# Fitting a nanobody to a helix-turn-helix regulator

A phenylalanine, with its flat, oily ring, sits on a short strand of the target, in a site made up of helices, strands and loops. The target is a helix-turn-helix transcriptional regulator from Roseobacteraceae, possibly just one domain of it, and the binder is a nanobody.

Target sequence: MKPIRSTSDLSAFLRITRQQKGWTQAQLGERAGVAEKHVNRIENGANEPRISTVIALLAALGFELMAQETGADASIGQSVEDLF

Starting nanobody: QVQLQESGGGLVQAGGSLRLSCAASGNDISIYDVGWYRQAPGKERELVASITSDGSTNYADSVKGRFTISRDNAKNTVYLQMNSLKPEDTAVYYCAAILIPAVGIRPRNRDAYLYWGQGTQVTVSS

The predicted pose of the binder on its target:
């Protein structure tokens, strides 16, 4: 499991996930209520998006944000089954 | 959409070795976490080994020390090296890929982002 540590990590996740669905930036924007040019700038790292925009893009792609405590002990329940 | 094709299964004597391959097409396997599952007749499918997109590996207790998962991103392929095979390892082996699970971001429907191969039979005779 990989943390998102920067806006570039977020941009890559959004682009890759959109591409996996076979959507254009226009199609993602339409579903998320975000202008196509805004999607493009976010995916290319040209903007730091508002959190509300990130949530809308993720929701359109079928994802949600979760708060997670950092520094979890590596011994806690990390098994093959937990990954899948 | 990523498509996965397993190969390398077959019949082998107990104590032998096999190497399974999971070749990906349609997308770059490097962005996925990949796991090997197996399903014996009349049993539930169980996870055997996994490798994250950043290379961390995990194994079921029943295969630790005998099986090794690895990836070759240049060949768009994930491997399962199976050594010291036992009759209990007899099963259909499936590879599965999930689009990078990010800490703090999860799919609302995990099945929508989980992709399966067709499976390859491994039979270990005594």
């Amino acid at each position: 499991m990989k943390p998102i540590r920067s806006t570039s990590d977020l941009s890559a996740f959004l682009r890759i996930t959109r591409q996996q669905k076979g959507w254009t930036q226009a199609q993602l924007g339409e579903r998320a209520g975000v202008a196509e040019k805004h999607v493009n700038r976010i995916e290319n790292g040209a903007n730091e998006p508002r959190i509300s925009t990130v949530i809308a893009l993720l929701a359109a792609l079928g994802f949600e944000l979760m708060a997670q405590e950092t520094g979890a002990d590596a011994s806690i329940g990390q098994s093959v089954e937990d990954l899948f | 959409q990523v498509q996965l094709q397993e190969s390398g299964g077959g019949l082998v004597q107990a104590g032998g070795s096999l190497r399974l391959s999971c070749a990906a097409s349609g997308n770059d396997i490097s962005i996925y976490d990949v796991g090997w599952y197996r399903q014996a007749p009349g049993k539930e499918r169980e996870l055997v080994a996994s490798i994250t997109s950043d290379g961390s590996t995990n194994y079921a207790d029943s295969v630790k020390g005998r099986f090794t998962i690895s990836r070759d991103n240049a060949k768009n392929t994930v491997y399962l090296q199976m050594n010291s095979l036992k009759p209990e390892d007899t099963a259909v082996y499936y590879c599965a890929a999930i689009l990078i699970p990010a800490v703090g971001i999860r799919p609302r429907n995990r099945d929508a982002y989980l992709y399966w191969g067709q499976g390859t039979q491994v039979t270990v005779s005594s």

All structures and binding changes here come from computation, not experiment. Numbering runs sequentially along each chain and follows no antibody scheme. Each variant is built on and compared with the template, the best design so far. Replacements are always in the binder, in its CDR3 loop unless noted.

## Variant 1

The starting nanobody has no reliably modelled position on the target, so its contacts are unknown. What follows from changing alanine 102 to aspartate and arginine 108 to threonine?

Prediction: The variant is predicted to bind more weakly. Its placement remains uncertain, and neither replacement can be singled out.

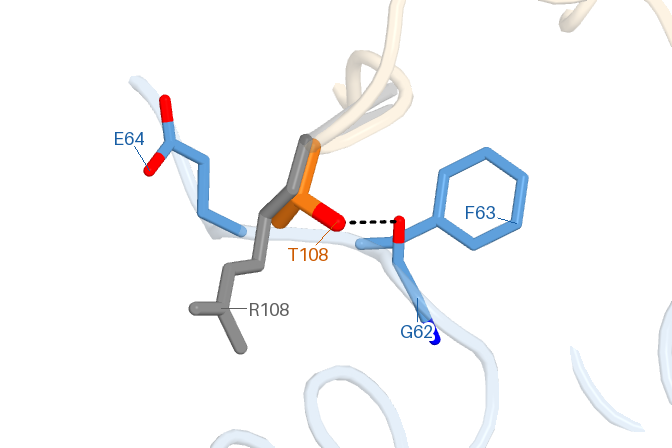
Arginine 108 to threonine near target Gly62, Phe63 and Glu64, with the old side chain gray, the new one orange and target residues blue. These views use one predicted model apiece and draw its polar contacts as dashes; some don't hold up in repeat predictions, and the text doesn't count them.

## Variant 2

Leu114 likewise has no known partner. How does leucine 114 to serine fare?

Prediction: Predicted affinity falls. Serine offers less nonpolar surface, but without a dependable complex the cause stays open.

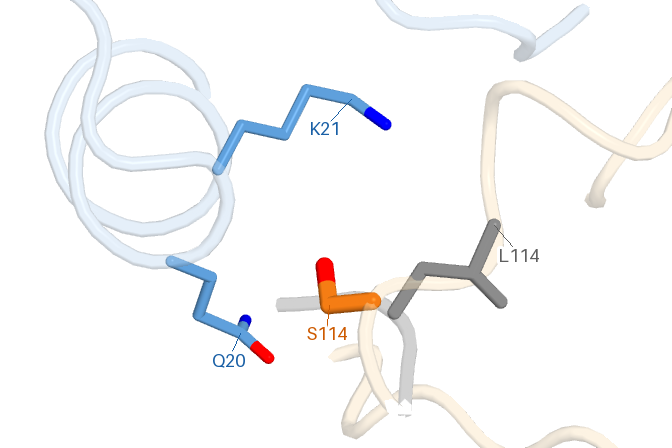
Leucine 114 to serine near target Gln20 and Lys21, with the old binder laid onto the new pose.

## Variant 3

Aspartate 111 to glutamate keeps the charge and adds one carbon, again where contacts are unknown. Does the extra length matter?

Prediction: The replacement is predicted to impair binding. No trustworthy arrangement emerges to explain why.

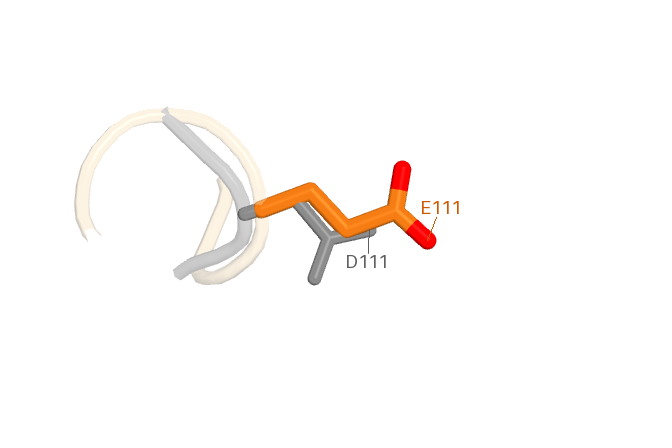
Aspartate 111 to glutamate, with no target residue close enough to draw.

## Variant 4

What does alanine 102 to phenylalanine do, putting a ring in place of a methyl group with no established contacts?

Prediction: The variant is predicted to bind far more tightly and becomes the template. The complex is now well defined, with Phe102 against target Lys2, Ile4, Asp9 and Phe13. The ring probably anchors the loop by covering a hydrophobic patch around Ile4 and Phe13 that alanine is too small to fill.

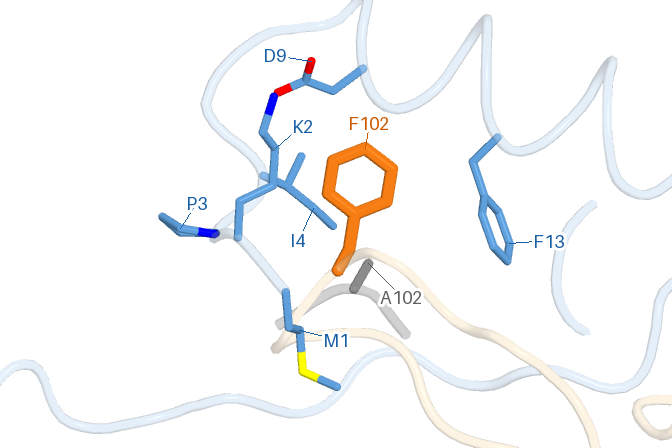
Alanine 102 to phenylalanine among target Lys2, Ile4, Asp9 and Phe13.

## Variant 5

Beside Phe102 and its patch, Val103 touches target Met1 and Lys2 and forms a backbone hydrogen bond with Lys2. What about phenylalanine 102 to methionine with valine 103 to isoleucine?

Prediction: Predicted binding is greatly reduced, and the placement becomes unreliable. Flexible methionine may be a poor substitute for the ring, or isoleucine may crowd its neighbors.

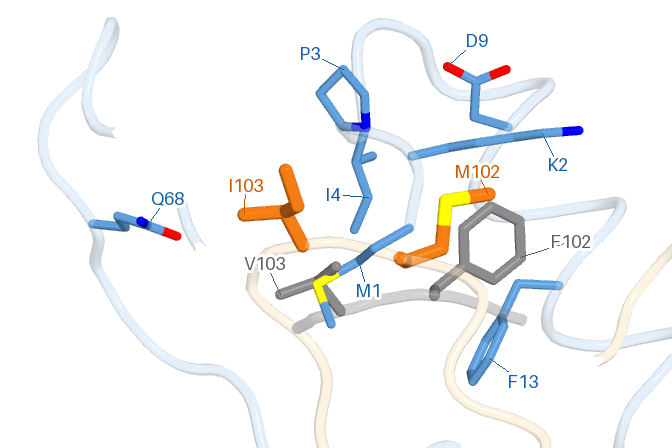
Phenylalanine 102 to methionine and valine 103 to isoleucine near target Met1, Lys2, Ile4 and Phe13.

## Variant 6

Leu99 makes no lasting contact with the target. What is the effect of leucine 99 to phenylalanine?

Prediction: Predicted binding is essentially unchanged, and the template stays. The ring finds no steady partner either, which probably explains the tolerance.

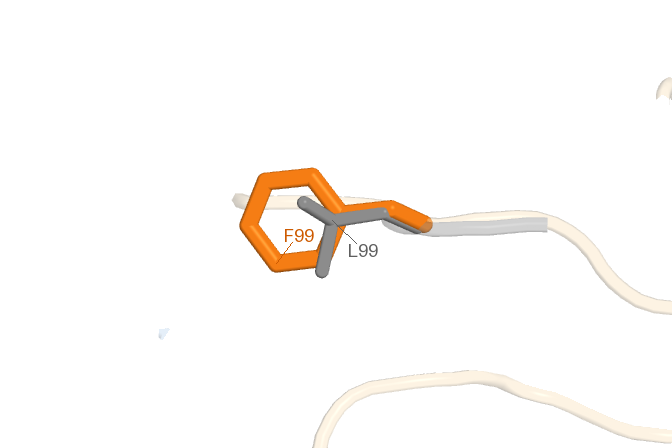
Leucine 99 to phenylalanine, with no target residue within drawing range.

## Variant 7

Ile100 rests against target Phe13 and Phe63. How does isoleucine 100 to leucine, a swap between isomers, turn out?

Prediction: Predicted affinity falls sharply, and the binder loses its defined position. Isoleucine branches closer to the backbone, which may help shape the loop.

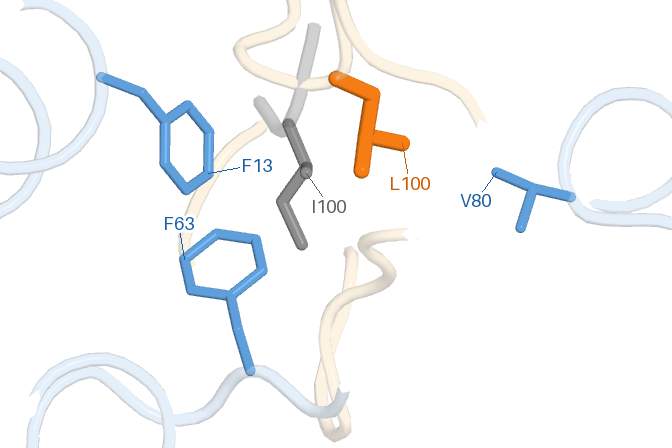
Isoleucine 100 to leucine beside target Phe13 and Phe63.

## Variant 8

Ala112 lies against target Gly62 and Phe63. What comes of alanine 112 to lysine?

Prediction: The variant is predicted to bind much more weakly, with no settled placement. A long, charged side chain probably cannot fit where the methyl group sits.

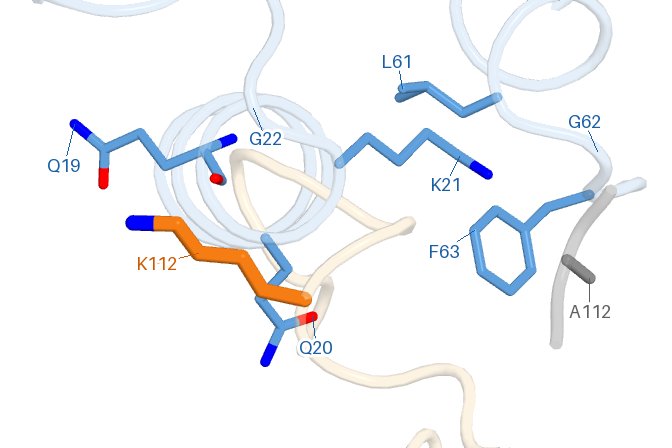
Alanine 112 to lysine near target Lys21, Gly62 and Phe63, with the variant laid onto the template's pose.

## Variant 9

Gly104 shares a backbone hydrogen bond with target Met66. Arg108 shares one with Gly62 and leans on Ala59, Phe63 and Glu64. What happens with glycine 104 to proline and arginine 108 to tyrosine?

Prediction: The pair is predicted to impair binding severely, leaving the complex uncertain. Proline restricts the backbone and lacks an amide hydrogen, so it may disrupt pairing with Met66, though tyrosine could also contribute.

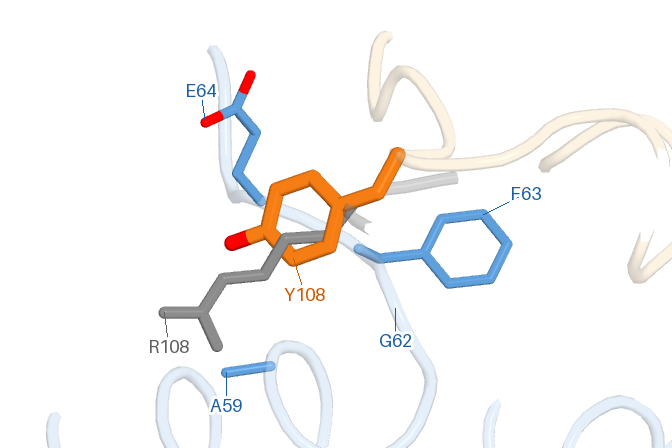
Arginine 108 to tyrosine near target Ala59, Gly62, Phe63 and Glu64.

## Variant 10

Glycine 104 to leucine keeps the amide hydrogen at the position that bonds to target Met66. What results?

Prediction: Predicted binding is greatly reduced, and no dependable complex forms. The loop may need a backbone shape that favors glycine, or have no room for a side chain here.

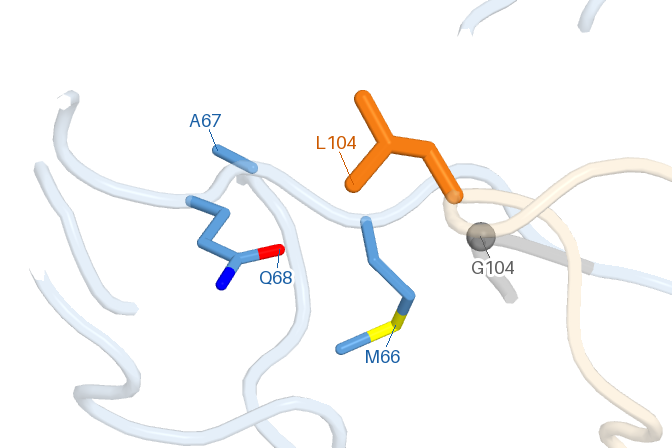
Glycine 104 to leucine near target Met66, Ala67 and Gln68.

## Variant 11

Ser53, in CDR2, only grazes target Met1, while Ala112 meets Gly62 and Phe63. How do serine 53 to tyrosine and alanine 112 to aspartate fare together?

Prediction: Predicted affinity falls steeply, and the placement is doubtful. As with lysine, size and charge at 112 are plausible causes, but the tyrosine's share is unknown.

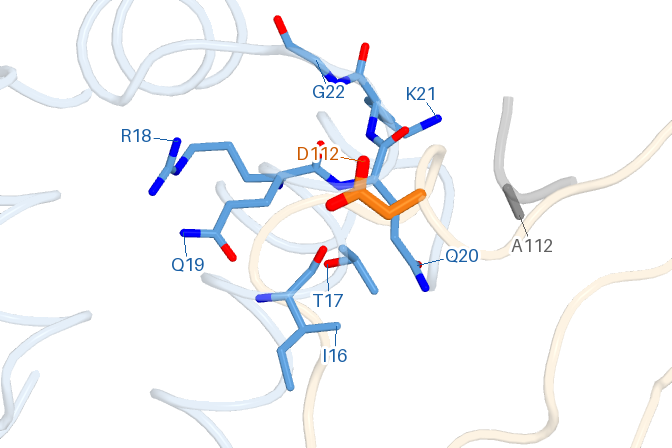
Alanine 112 to aspartate near target Gln20, Lys21 and Gly22, with the variant laid onto the template's pose.

## Variant 12

Pro101 touches target Phe13 and makes a backbone hydrogen bond with Lys2. What does proline 101 to asparagine do?

Prediction: The variant is predicted to bind far more weakly and cannot be placed reliably. Proline probably both stiffens the loop and offers Phe13 a nonpolar face, while asparagine does neither.

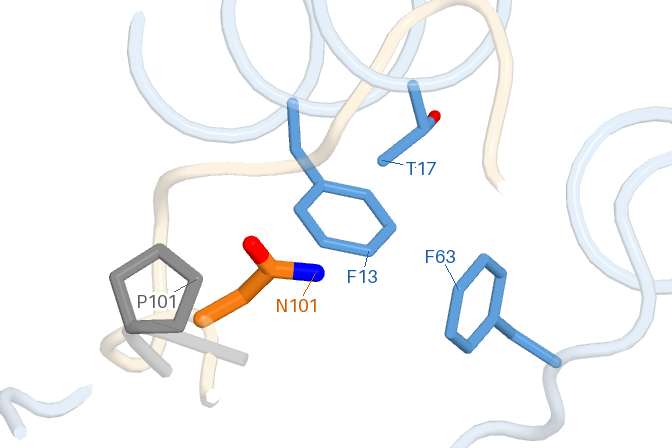
Proline 101 to asparagine near target Phe13, Thr17 and Phe63, with the variant laid onto the template's pose.

## Variant 13

Ile105 nestles among target Ile4, Phe13 and Phe63, and Asp111 has a hydrogen bond to Lys21 that involves backbone. What about isoleucine 105 to leucine with aspartate 111 to tyrosine?

Prediction: Predicted binding is strongly reduced, with no clear placement. Leucine may fit the hydrophobic cluster poorly, or tyrosine may disturb the loop near Lys21.

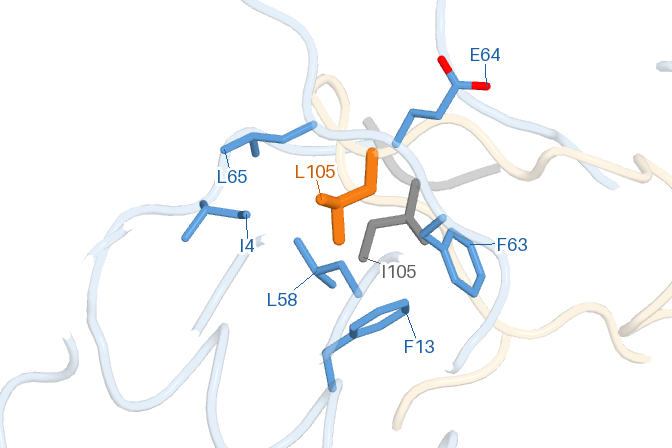
Isoleucine 105 to leucine among target Ile4, Phe13 and Phe63.

## Variant 14

Arg108 contacts target Ala59, Gly62, Phe63 and Glu64. What does arginine 108 to tyrosine do alone?

Prediction: It is predicted to impair binding greatly. Tyr108 keeps the Gly62 backbone bond and still touches Phe63 and Glu64, and binder Asn109 gains a backbone bond to Gly62, but the Ala59 contact disappears. The contacts explain so large a drop only partly; arginine's reach and positive charge near Glu64 may matter.

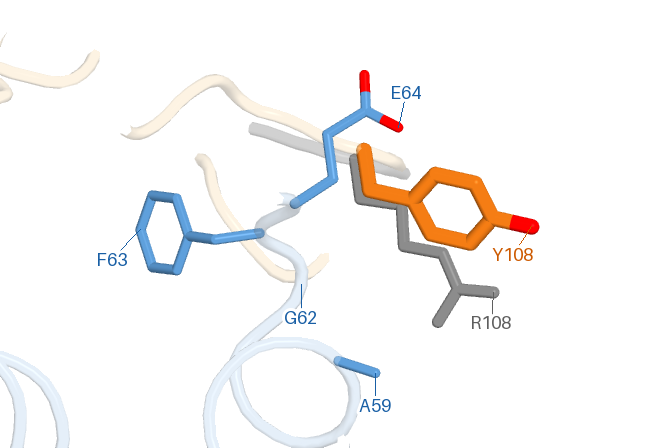
Arginine 108 to tyrosine beside target Ala59, Gly62, Phe63 and Glu64.

## Variant 15

Ile98 and Ile100 both press on target Phe63, and Ile100 also reaches Phe13. What follows from isoleucine 98 to threonine and isoleucine 100 to tyrosine?

Prediction: Predicted affinity falls a long way, and the complex is poorly defined. Threonine offers less hydrophobic surface and tyrosine is bulkier, so either could spoil the fit around Phe63.

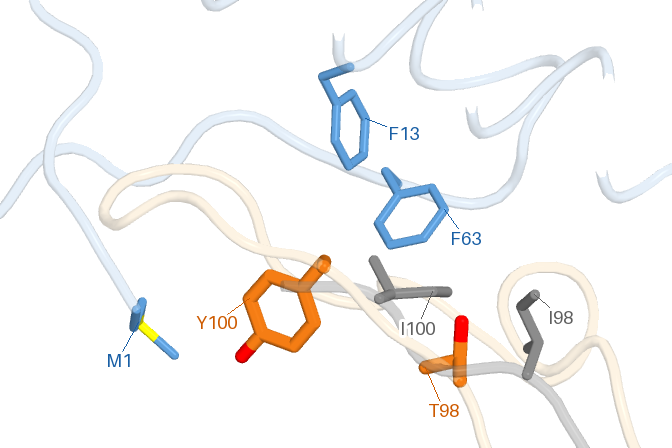
Isoleucine 98 to threonine and isoleucine 100 to tyrosine near target Met1, Phe13 and Phe63.

## Variant 16

Neither Asp33, in CDR1, nor Arg110 holds a steady target contact. What is the effect of aspartate 33 to threonine with arginine 110 to glutamate?

Prediction: Predicted binding is improved, and this variant becomes the template. Neither new residue gains a lasting partner, and Ile100 loses its contact with target Phe13, so contacts do not explain the gain. An indirect effect on loop shape or charge is possible, from either replacement or both.

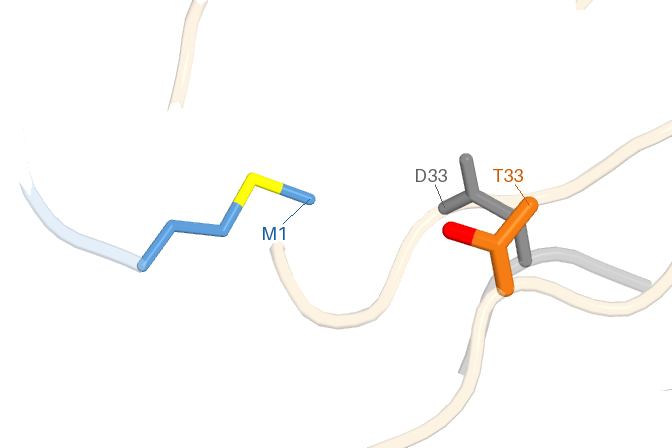
Aspartate 33 to threonine near target Met1.

## Variant 17

In this template, Ile100 touches only target Phe63. How does isoleucine 100 to leucine fare here?

Prediction: The variant is predicted to bind more weakly, though the drop is smaller than in variant 7. Leu100 reaches both Phe13 and Phe63, but binder Ile98 loses Phe63 and Arg108 loses Ala59. Leucine's shape seems to unsettle the rest of the loop.

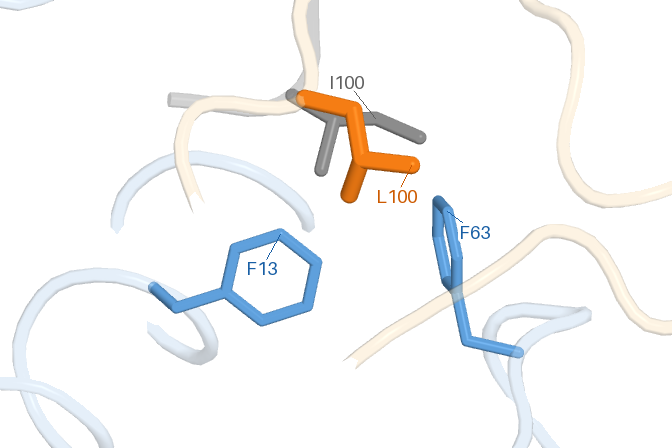
Isoleucine 100 to leucine next to target Phe13 and Phe63.

## What this target wants

The best design is variant 16, which carries alanine 102 to phenylalanine, aspartate 33 to threonine and arginine 110 to glutamate. It is predicted to bind far more tightly than the starting nanobody, with a confidently modelled interface.

Final nanobody: QVQLQESGGGLVQAGGSLRLSCAASGNDISIYTVGWYRQAPGKERELVASITSDGSTNYADSVKGRFTISRDNAKNTVYLQMNSLKPEDTAVYYCAAILIPFVGIRPRNEDAYLYWGQGTQVTVSS

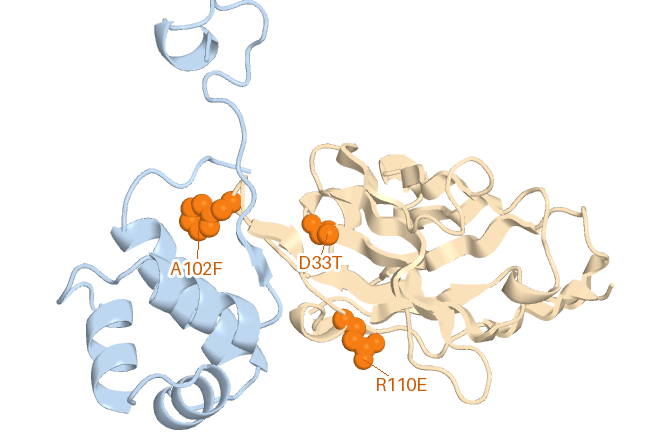
The final complex, with the target pale blue, the binder pale orange and side chains that differ from the start as orange spheres.

The predictions favor a CDR3 that covers target Ile4, Phe13 and Phe63 with closely fitted hydrophobic side chains. Phenylalanine at 102 is the clearest gain, supported by proline at 101, isoleucine at 100 and a small alanine at 112. Ile98, Val103 and Ile105 complete this surface, although they are replaced only in pairs with other residues.

Backbone hydrogen bonds hold the loop on either side: binder Pro101 and Val103 pair with target Lys2, while Gly104, Arg106 and Arg108 pair with Met66, Glu64 and Gly62. Glycine is favored at 104 and arginine at 108. Arg106, never varied, also forms a salt bridge with Glu64. At the rim, binder Thr52 and Asp54 meet Met1, Asp111 bonds to Lys21 and Leu114 touches Gln20.

The predictions argue against adding a side chain at 104, putting large or charged residues at 112, or treating leucine as interchangeable with isoleucine at 100. They leave more freedom at 33, 99 and 110, which make no steady contact with the target.